# Reshaping a nanobody against the archaeal protein MMINT_15080

Our target is the UPF0179 protein MMINT_15080, or possibly one domain of it: MVVVTLIGEDFAEVGKTFVFRGPITECRDCKLKGICFNLDAGCRYCVKEVRDVHHECRIHEGGVRAAEVEKLNINGAVPKKYALEGSTLSFNPTECSQIGCENYRLCHPTGVTKGMRFKIISADGELDCPAGQRMVKVILE

Our starting binder is a nanobody of 115 residues: QLQLVESGGGLVQAGGSMRLSCAASRNLRAYISGWHRQAPGKQRELVAKIENDRTDYADSVKGRFTISRDNTKNTVYLQMNSLKVEDTAVYYCAAEHLMYEVEYWGQGTQVTVSS

Backbone model:
């Protein structure tokens, strides 16, 4: 559950959350990259503990710091007919033509691609969808 | 927190040139930097972005605008040449972190191109 990683000093604070984008080519010659990149790309993490280990880094100002992080559950939205707590679904992001929709990140959660399977551990709260779709906020595991 | 402050905007005649600056409160090596603009009544659009030495431009500004970065000053520039009335907009500096999904925006600077 908890992973030890190296994160930029500016993000090394208990309770901080971030989404890891994935490995970057700027670090290809760095001896520490295996520890920095030991997270799942597109997944959200929460810093649970900050360790007293620090290394210089040529891209992160102030260097990187060892931290214990935990992958967070995913906040999303699914059609009401699929929004059953305890069920498993294959996530299919809704195509939406609404530019600037306030619910965009729920309907298109970062790190989730079509067909990925999740358990719905919470389903509560119907969205105000400008396109008129009946969407329910969910927490996915 | 990364703070971004734009400067260099103002009034310029069509055909003229102007350089916008974006001062960052931190080193930009961990970021993709860019300029966006929003004309009255229109959606905000990407103008240019720079990632290390790689640059990308909107079709409407290719050949006229140049984005650059000075890492010693933590500053991103937008050199705008052959300005047109349709370039009139508020120009925003933006920075997007390379490894984490987080982005920062400046407050914007007005560019007005008169005929």
């Amino acid at each position: 559950m908890v992973v030890v990683t190296l994160i930029g000093e500016d993000f090394a604070e208990v309770g901080k959350t971030f989404v890891f984008r994935g490995p970057i080519t700027e670090c290809r010659d760095c001896k520490l990259k295996g520890i920095c990149f030991n997270l799942d790309a597109g997944c959200r993490y929460c810093v649970k503990e900050v360790r007293d280990v620090h290394h210089e880094c040529r891209i992160h100002e102030g260097g990187v710091r060892a931290a214990e992080v935990e992958k967070l559950n995913i906040n999303g939205a699914v059609p009401k007919k699929y929004a059953l707590e305890g069920s498993t679904l294959s996530f299919n992001p809704t195509e939406c033509s609404q530019i600037g929709c306030e619910n965009y990140r729920l309907c298109h959660p970062t790190g989730v691609t079509k067909g990925m399977r999740f358990k719905i551990i919470s389903a509560d709260g119907e969205l105000d969808c400008p396109a008129g779709q009946r969407m329910v906020k969910v927490i996915l595991e | 927190q990364l703070q971004l402050v734009e400067s260099g905007g103002g009034l310029v005649q069509a055909g003229g040139s102007m350089r916008l600056s974006c001062a960052a409160s931190r080193n930009l090596r961990a970021y993709i930097s860019g300029w966006h603009r929003q004309a009255p009544g229109k959606q905000r659009e990407l103008v240019a972005k720079i990632e290390n030495d790689r640059t990308d431009y909107a079709d409407s500004v290719k050949g006229r605008f140049t984005i650059s970065r000075d890492n010693t000053k933590n500053t991103v520039y937008l050199q705008m040449n052959s300005l047109k009335v349709e370039d009139t907009a508020v120009y925003y500096c933006a920075a997007e972190h390379l490894m984490y999904e987080v982005e920062y925006w400046g407050q914007g600077t007005q560019v007005t191109v008169s005929s």

The site combines the target's strand residues F18, V19 and F20, helical D10 and F11, and loops carrying R21, I24, E26, F37 and C57 through E61. The nanobody's CDR3 lies along V19 to R21, backbone to backbone, while CDR1 reaches D10 and E61 and CDR2 approaches E26. Numbering is sequential along each chain and follows no antibody scheme.

Every structure and outcome we discuss is a computed prediction, untested by experiment. We compare each mutant with the parent sequence, meaning the best design so far.

## 1. H97F

We begin in CDR3 with H97F, which is predicted to improve binding. The histidine rests against target F11, with a backbone hydrogen bond to R21. Phenylalanine lies against target I59 and H60 instead, a patch that plausibly prefers a nonpolar ring. Elsewhere, binder N27 loses target E61, and an unfavorable approach between binder E51 and target E26 disappears. We keep F97.

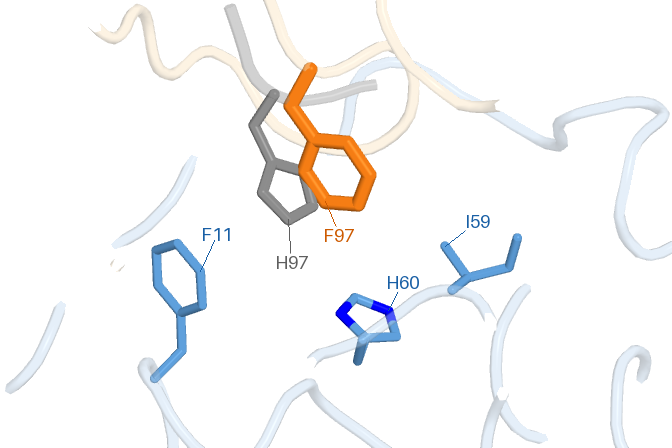
H97F near target F11, I59 and H60, with the old side chain gray, the new one orange and target residues blue. Here and below, any dashes link polar atoms that lie close in one sampled model; only those that persist from model to model count as bonds in the text.

## 2. F97L, L98K, Y100L

Together, F97L, L98K and Y100L come out behind in the prediction. K98 gains a salt bridge to target E26, but L97 loses I59 and only grazes H60. L100 still meets the target's phenylalanines, yet gives up H60 and the hydrogen bond to the G8 backbone. Losing both rings may outweigh the new charge pair.

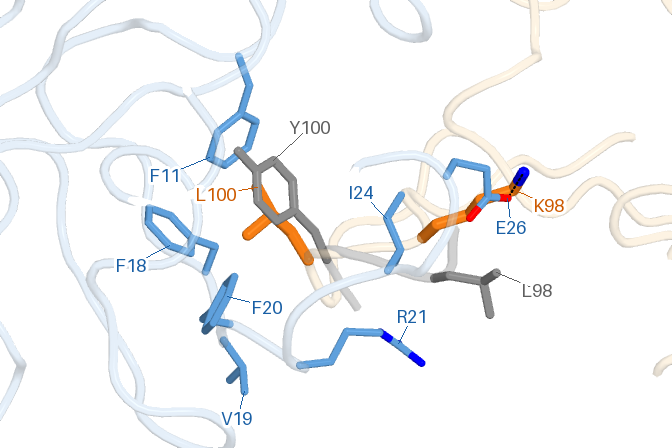
Y100L and L98K with target F11, F18, F20, I24 and E26.

## 3. R29K, L98W, Y100F

Combining R29K, L98W and Y100F is predicted to impair binding severely. The nanobody cannot be placed reliably, so we have no new contacts to read. Phenylalanine lacks the hydroxyl that bonds to target G8, and tryptophan adds bulk near I24, but neither is established as the cause.

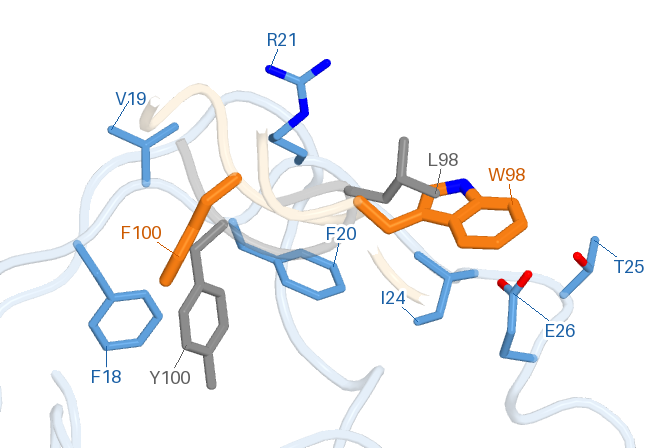
Y100F and L98W laid onto the parent's pose, near target F18, R21 and I24.

## 4. R26Y, A30G, N52S

With R26Y, A30G and N52S, the mutant comes out ahead in the prediction. Where the arginine leans on target E61, tyrosine stretches along R58 to E61 and hydrogen-bonds to the C57 backbone. Binder L2, S25 and N27 also gain hydrogen bonds to this loop. G30 retains little contact with target I59, and S52 has no steady partner. The broader loop contact may help, though no mutation is isolated. All three carry forward.

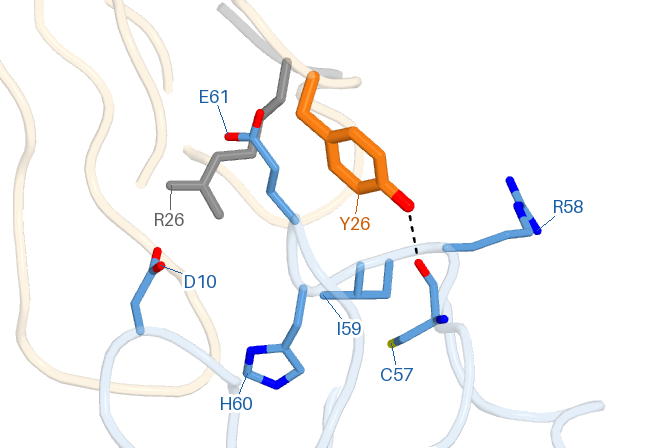
R26Y beside target D10 and the loop from C57 to E61.

## 5. E101K

E101K alone falls far behind in the prediction. Both residues touch target V19 and R21 and pair with the V19 backbone, so those contacts don't explain the drop. Charge is the likely reason, since we have replaced a negative side chain with a positive one beside an arginine.

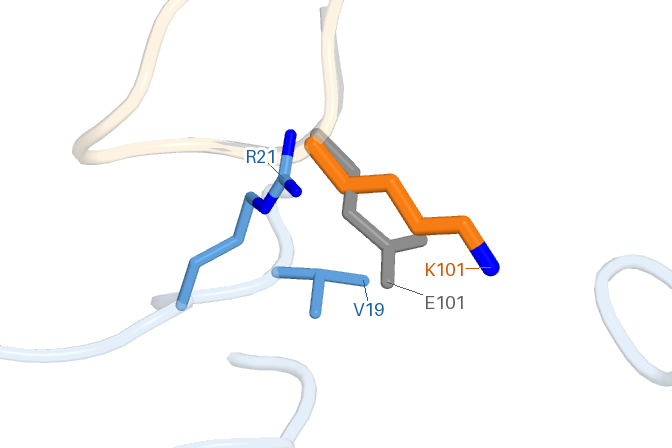
E101K beside target V19 and R21.

## 6. S33T, E51R, M99I

Next come S33T, E51R and M99I, together predicted to improve binding. R51 forms a salt bridge with target E26, which glutamate cannot offer. The branched I99 keeps methionine's contacts with target F20, I24 and F37 and adds H60. T33 makes no lasting contact. Binder L98 settles against target I24, while hydrogen bonds to C57 and E61 are lost. Charge pairing and a snugger fit may both contribute, and this becomes the parent sequence.

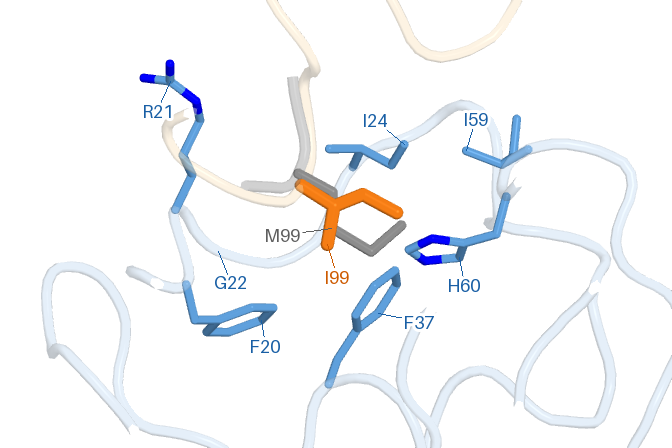
M99I among target F20, I24, F37 and H60.

## 7. I99Q

I99Q is predicted to impair binding. Glutamine keeps the backbone pairing with target R21 and hydrogen-bonds to H60, but loses I24 and F37. A polar bond apparently cannot compensate for leaving this hydrophobic pocket poorly filled.

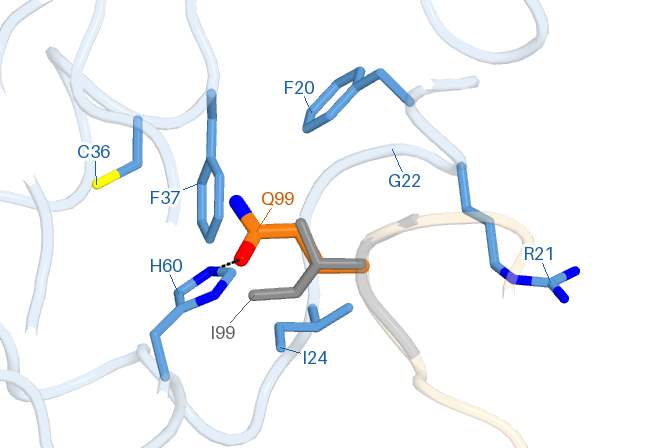
I99Q among target F20, I24, F37 and H60.

## 8. R51Y, F97H, E101D

The mutant carrying R51Y, F97H and E101D comes out behind in the prediction. Y51 trades the salt bridge to target E26 for a hydrogen bond, and H97 loses I59 and H60. D101 gains a salt bridge to target R21, without rescuing the combination. Our first mutant makes the histidine a reasonable suspect.

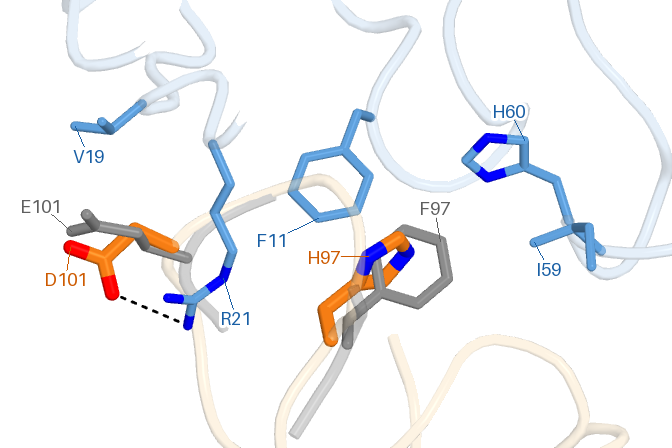
E101D and F97H with target V19, R21, I59 and H60.

## 9. Y100I, E101W, V102Y

For Y100I, E101W and V102Y, the prediction is impaired binding. I100 still reaches target F11 and F18, but loses H60 and the hydrogen bonds to G8 and R21. W101 preserves the backbone pairing while removing a negative charge. Y102 now rests on target F11, but extra aromatic surface seems a poor exchange for those polar interactions.

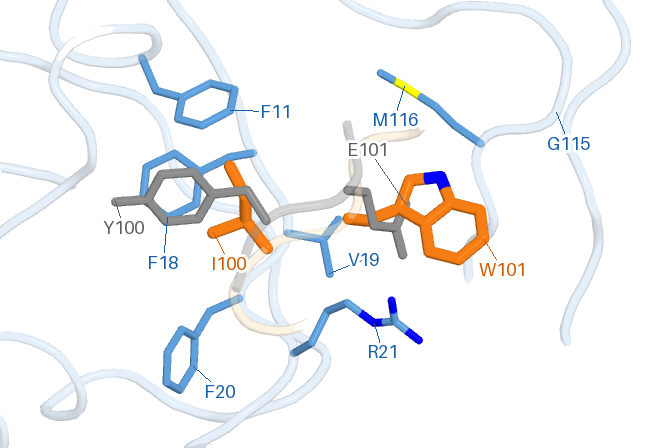
Y100I and E101W with target F11, F18, V19 and R21.

## 10. Y26R

Reverting with Y26R leaves predicted binding about the same. Arginine gives up target H60, keeps E61 and forms a salt bridge with D10, while binder N27 shifts its hydrogen bonding from target R58 to E61. The two arrangements seem comparable, which cautions us against crediting tyrosine alone for the fourth mutant. Y26 stays.

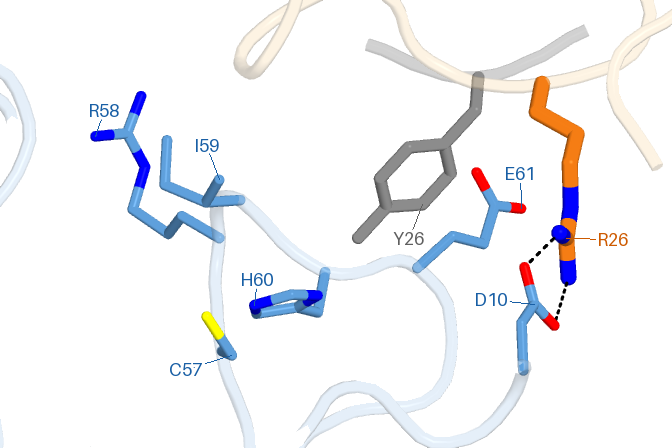
Y26R near target D10, H60 and E61.

## 11. L98Q, Y100M, E101Q

L98Q, Y100M and E101Q put the mutant far behind in the prediction. Q98 only brushes target I24. M100 touches target I7, F11 and F18 without tyrosine's hydrogen bonds, and Q101 keeps its contacts but has no charge. Binder R51 also loses its salt bridge to target E26. These losses may add up.

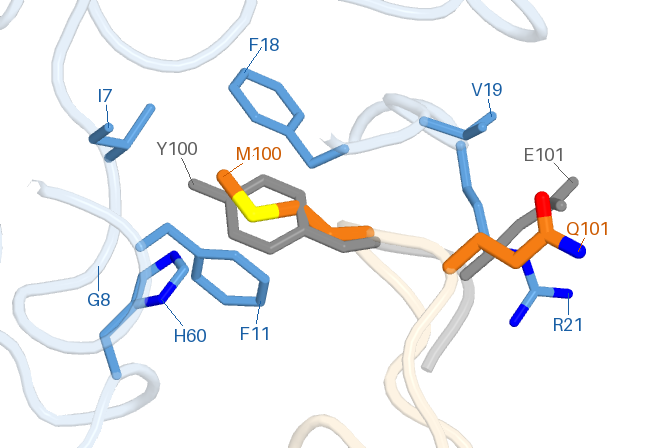
Y100M and E101Q with target I7, G8, F11, F18 and R21.

## 12. Y26R, L98I, I99L

Now take Y26R, L98I and I99L, which are predicted to impair binding greatly. R26 again pairs with target D10, and I98 touches I24, E26 and I59. L99 gains target I59 but loses F20 and F37. Since Y26R alone is neutral, suspicion falls on the CDR3 swaps, where shape may matter even between isomers.

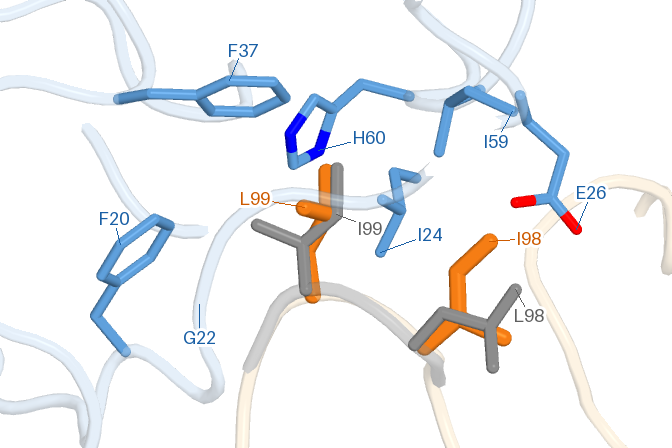
I99L and L98I with target F20, I24, F37 and I59.

## 13. R29Q, E96D, I99E

With R29Q, E96D and I99E, we land far behind in the prediction, and no dependable binding geometry emerges. Judging from the parent, E99 would put a charge into the target's hydrophobic pocket, and D96 would shorten a side chain that pairs with target R21. Either could contribute.

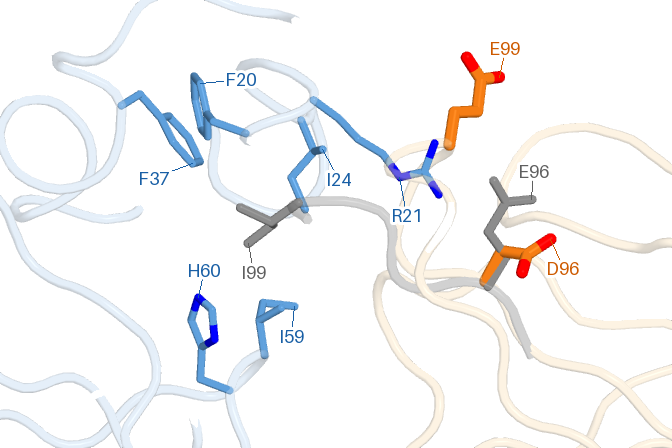
I99E and E96D laid onto the parent's pose, near target F20, R21 and F37.

## 14. Y26H, L98S, Y100K

Y26H, L98S and Y100K are predicted to impair binding sharply. The complex is too uncertain to interpret. We can only suggest that serine covers target I24 poorly, and that a charged lysine is ill suited to the space beside target F11 and F18.

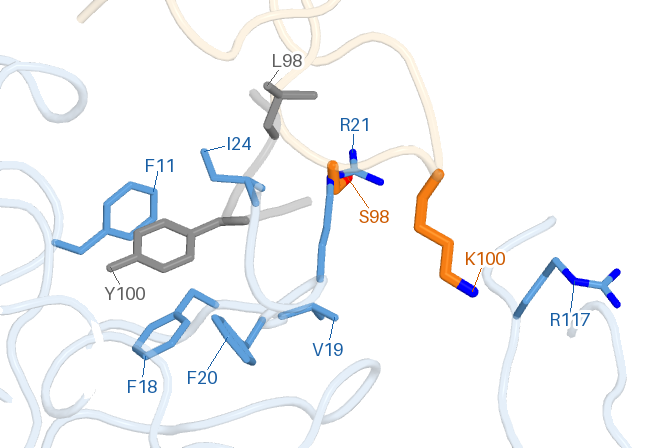
Y100K and L98S laid onto the parent's pose, near target F11, F18 and I24.

## 15. E96N, F97T, E101D

The combination of E96N, F97T and E101D comes out behind in the prediction. N96 loses the salt bridge to target R21, and T97 loses I59 and H60. The bonds from binder R51 to target E26 and from binder Y100 to target G8 also go. New contacts, including a salt bridge from D101 to target R44, apparently do not compensate.

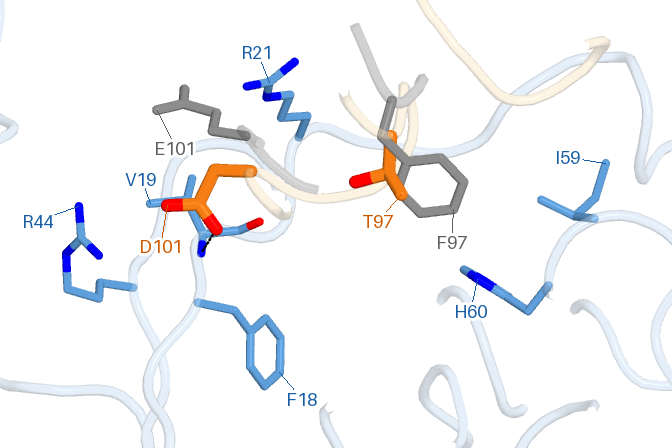
E101D and F97T with target V19, R21, R44, I59 and H60.

## 16. R51K

R51K makes no appreciable difference to predicted binding. Lysine hardly reaches target E26, so that salt bridge looks dispensable. A positive charge nearby, or simply the absence of a negative one, may be enough. We retain R51.

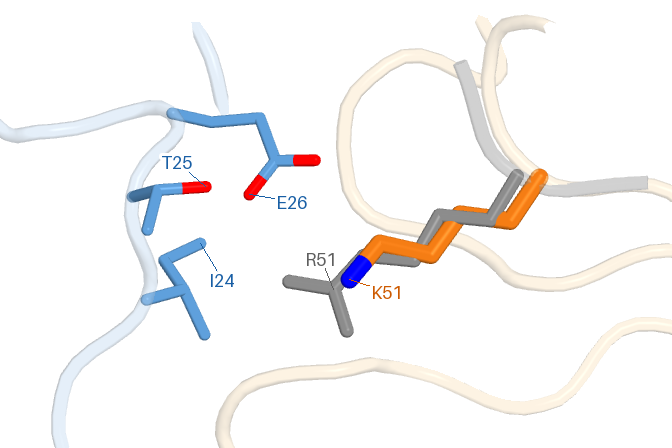
R51K near target I24, T25 and E26.

## 17. I99V

I99V comes out about level in the prediction. Valine loses target F37 but keeps F20, I24, H60 and the backbone pairing with R21. A smaller nonpolar side chain with the same branching seems sufficient. The parent sequence keeps I99.

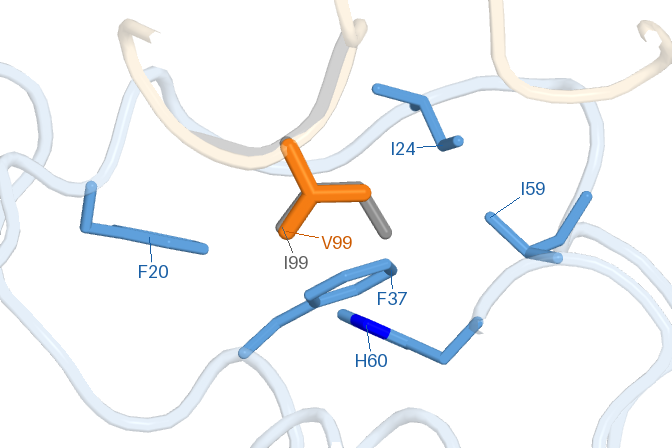
I99V among target F20, I24, F37 and H60.

## 18. I99N, Y100Q, E101Y

Together, I99N, Y100Q and E101Y are predicted to impair binding heavily. No trustworthy placement is found. Making both hydrophobic anchors polar while removing the acid beside target R21 probably leaves CDR3 little to hold on with.

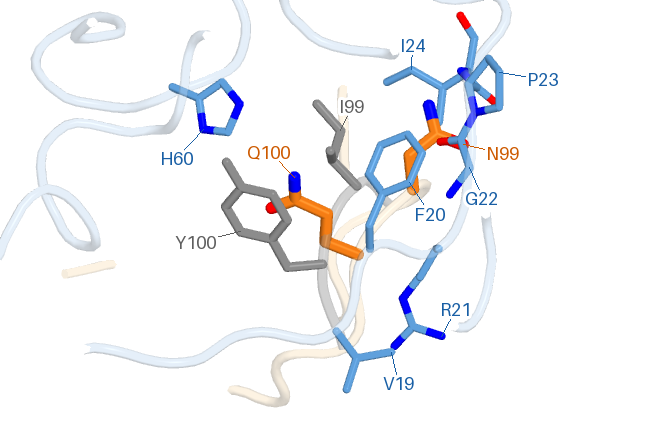
Y100Q and I99N laid onto the parent's pose, near target F20, R21, I24 and H60.

## What this target wants

The best design is mutant 6, carrying R26Y, A30G, S33T, E51R, N52S, H97F and M99I. It comes out far ahead of the start in the prediction, with a confidently modelled interface.

Here is its sequence: QLQLVESGGGLVQAGGSMRLSCAASYNLRGYITGWHRQAPGKQRELVAKIRSDRTDYADSVKGRFTISRDNTKNTVYLQMNSLKVEDTAVYYCAAEFLIYEVEYWGQGTQVTVSS

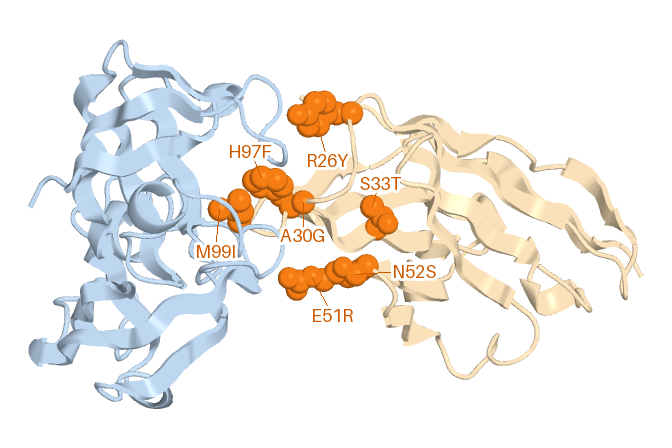
The final complex, with the target pale blue, the binder pale orange and side chains that differ from the start as orange spheres.

The predictions favor a CDR3 that pairs with the target backbone at V19 and R21 and covers the nonpolar surface alongside. They favor phenylalanine at binder position 97, against target I59 and H60, and isoleucine or valine at 99, against F20 and I24. Binder Y100 offers both a ring for target F11 and F18 and a hydroxyl for G8, while binder L98 covers target I24. Every mutant replacing either fares worse, though always with other mutations present.

Around that core, the predictions favor keeping binder E96 and E101 beside target R21, with the clearer evidence at 101. The edges are more tolerant, accepting tyrosine or arginine at binder position 26 and arginine or lysine at 51. They argue against a positive charge at 101, a polar side chain at 99, and trading the core's fit for an extra hydrogen bond or salt bridge.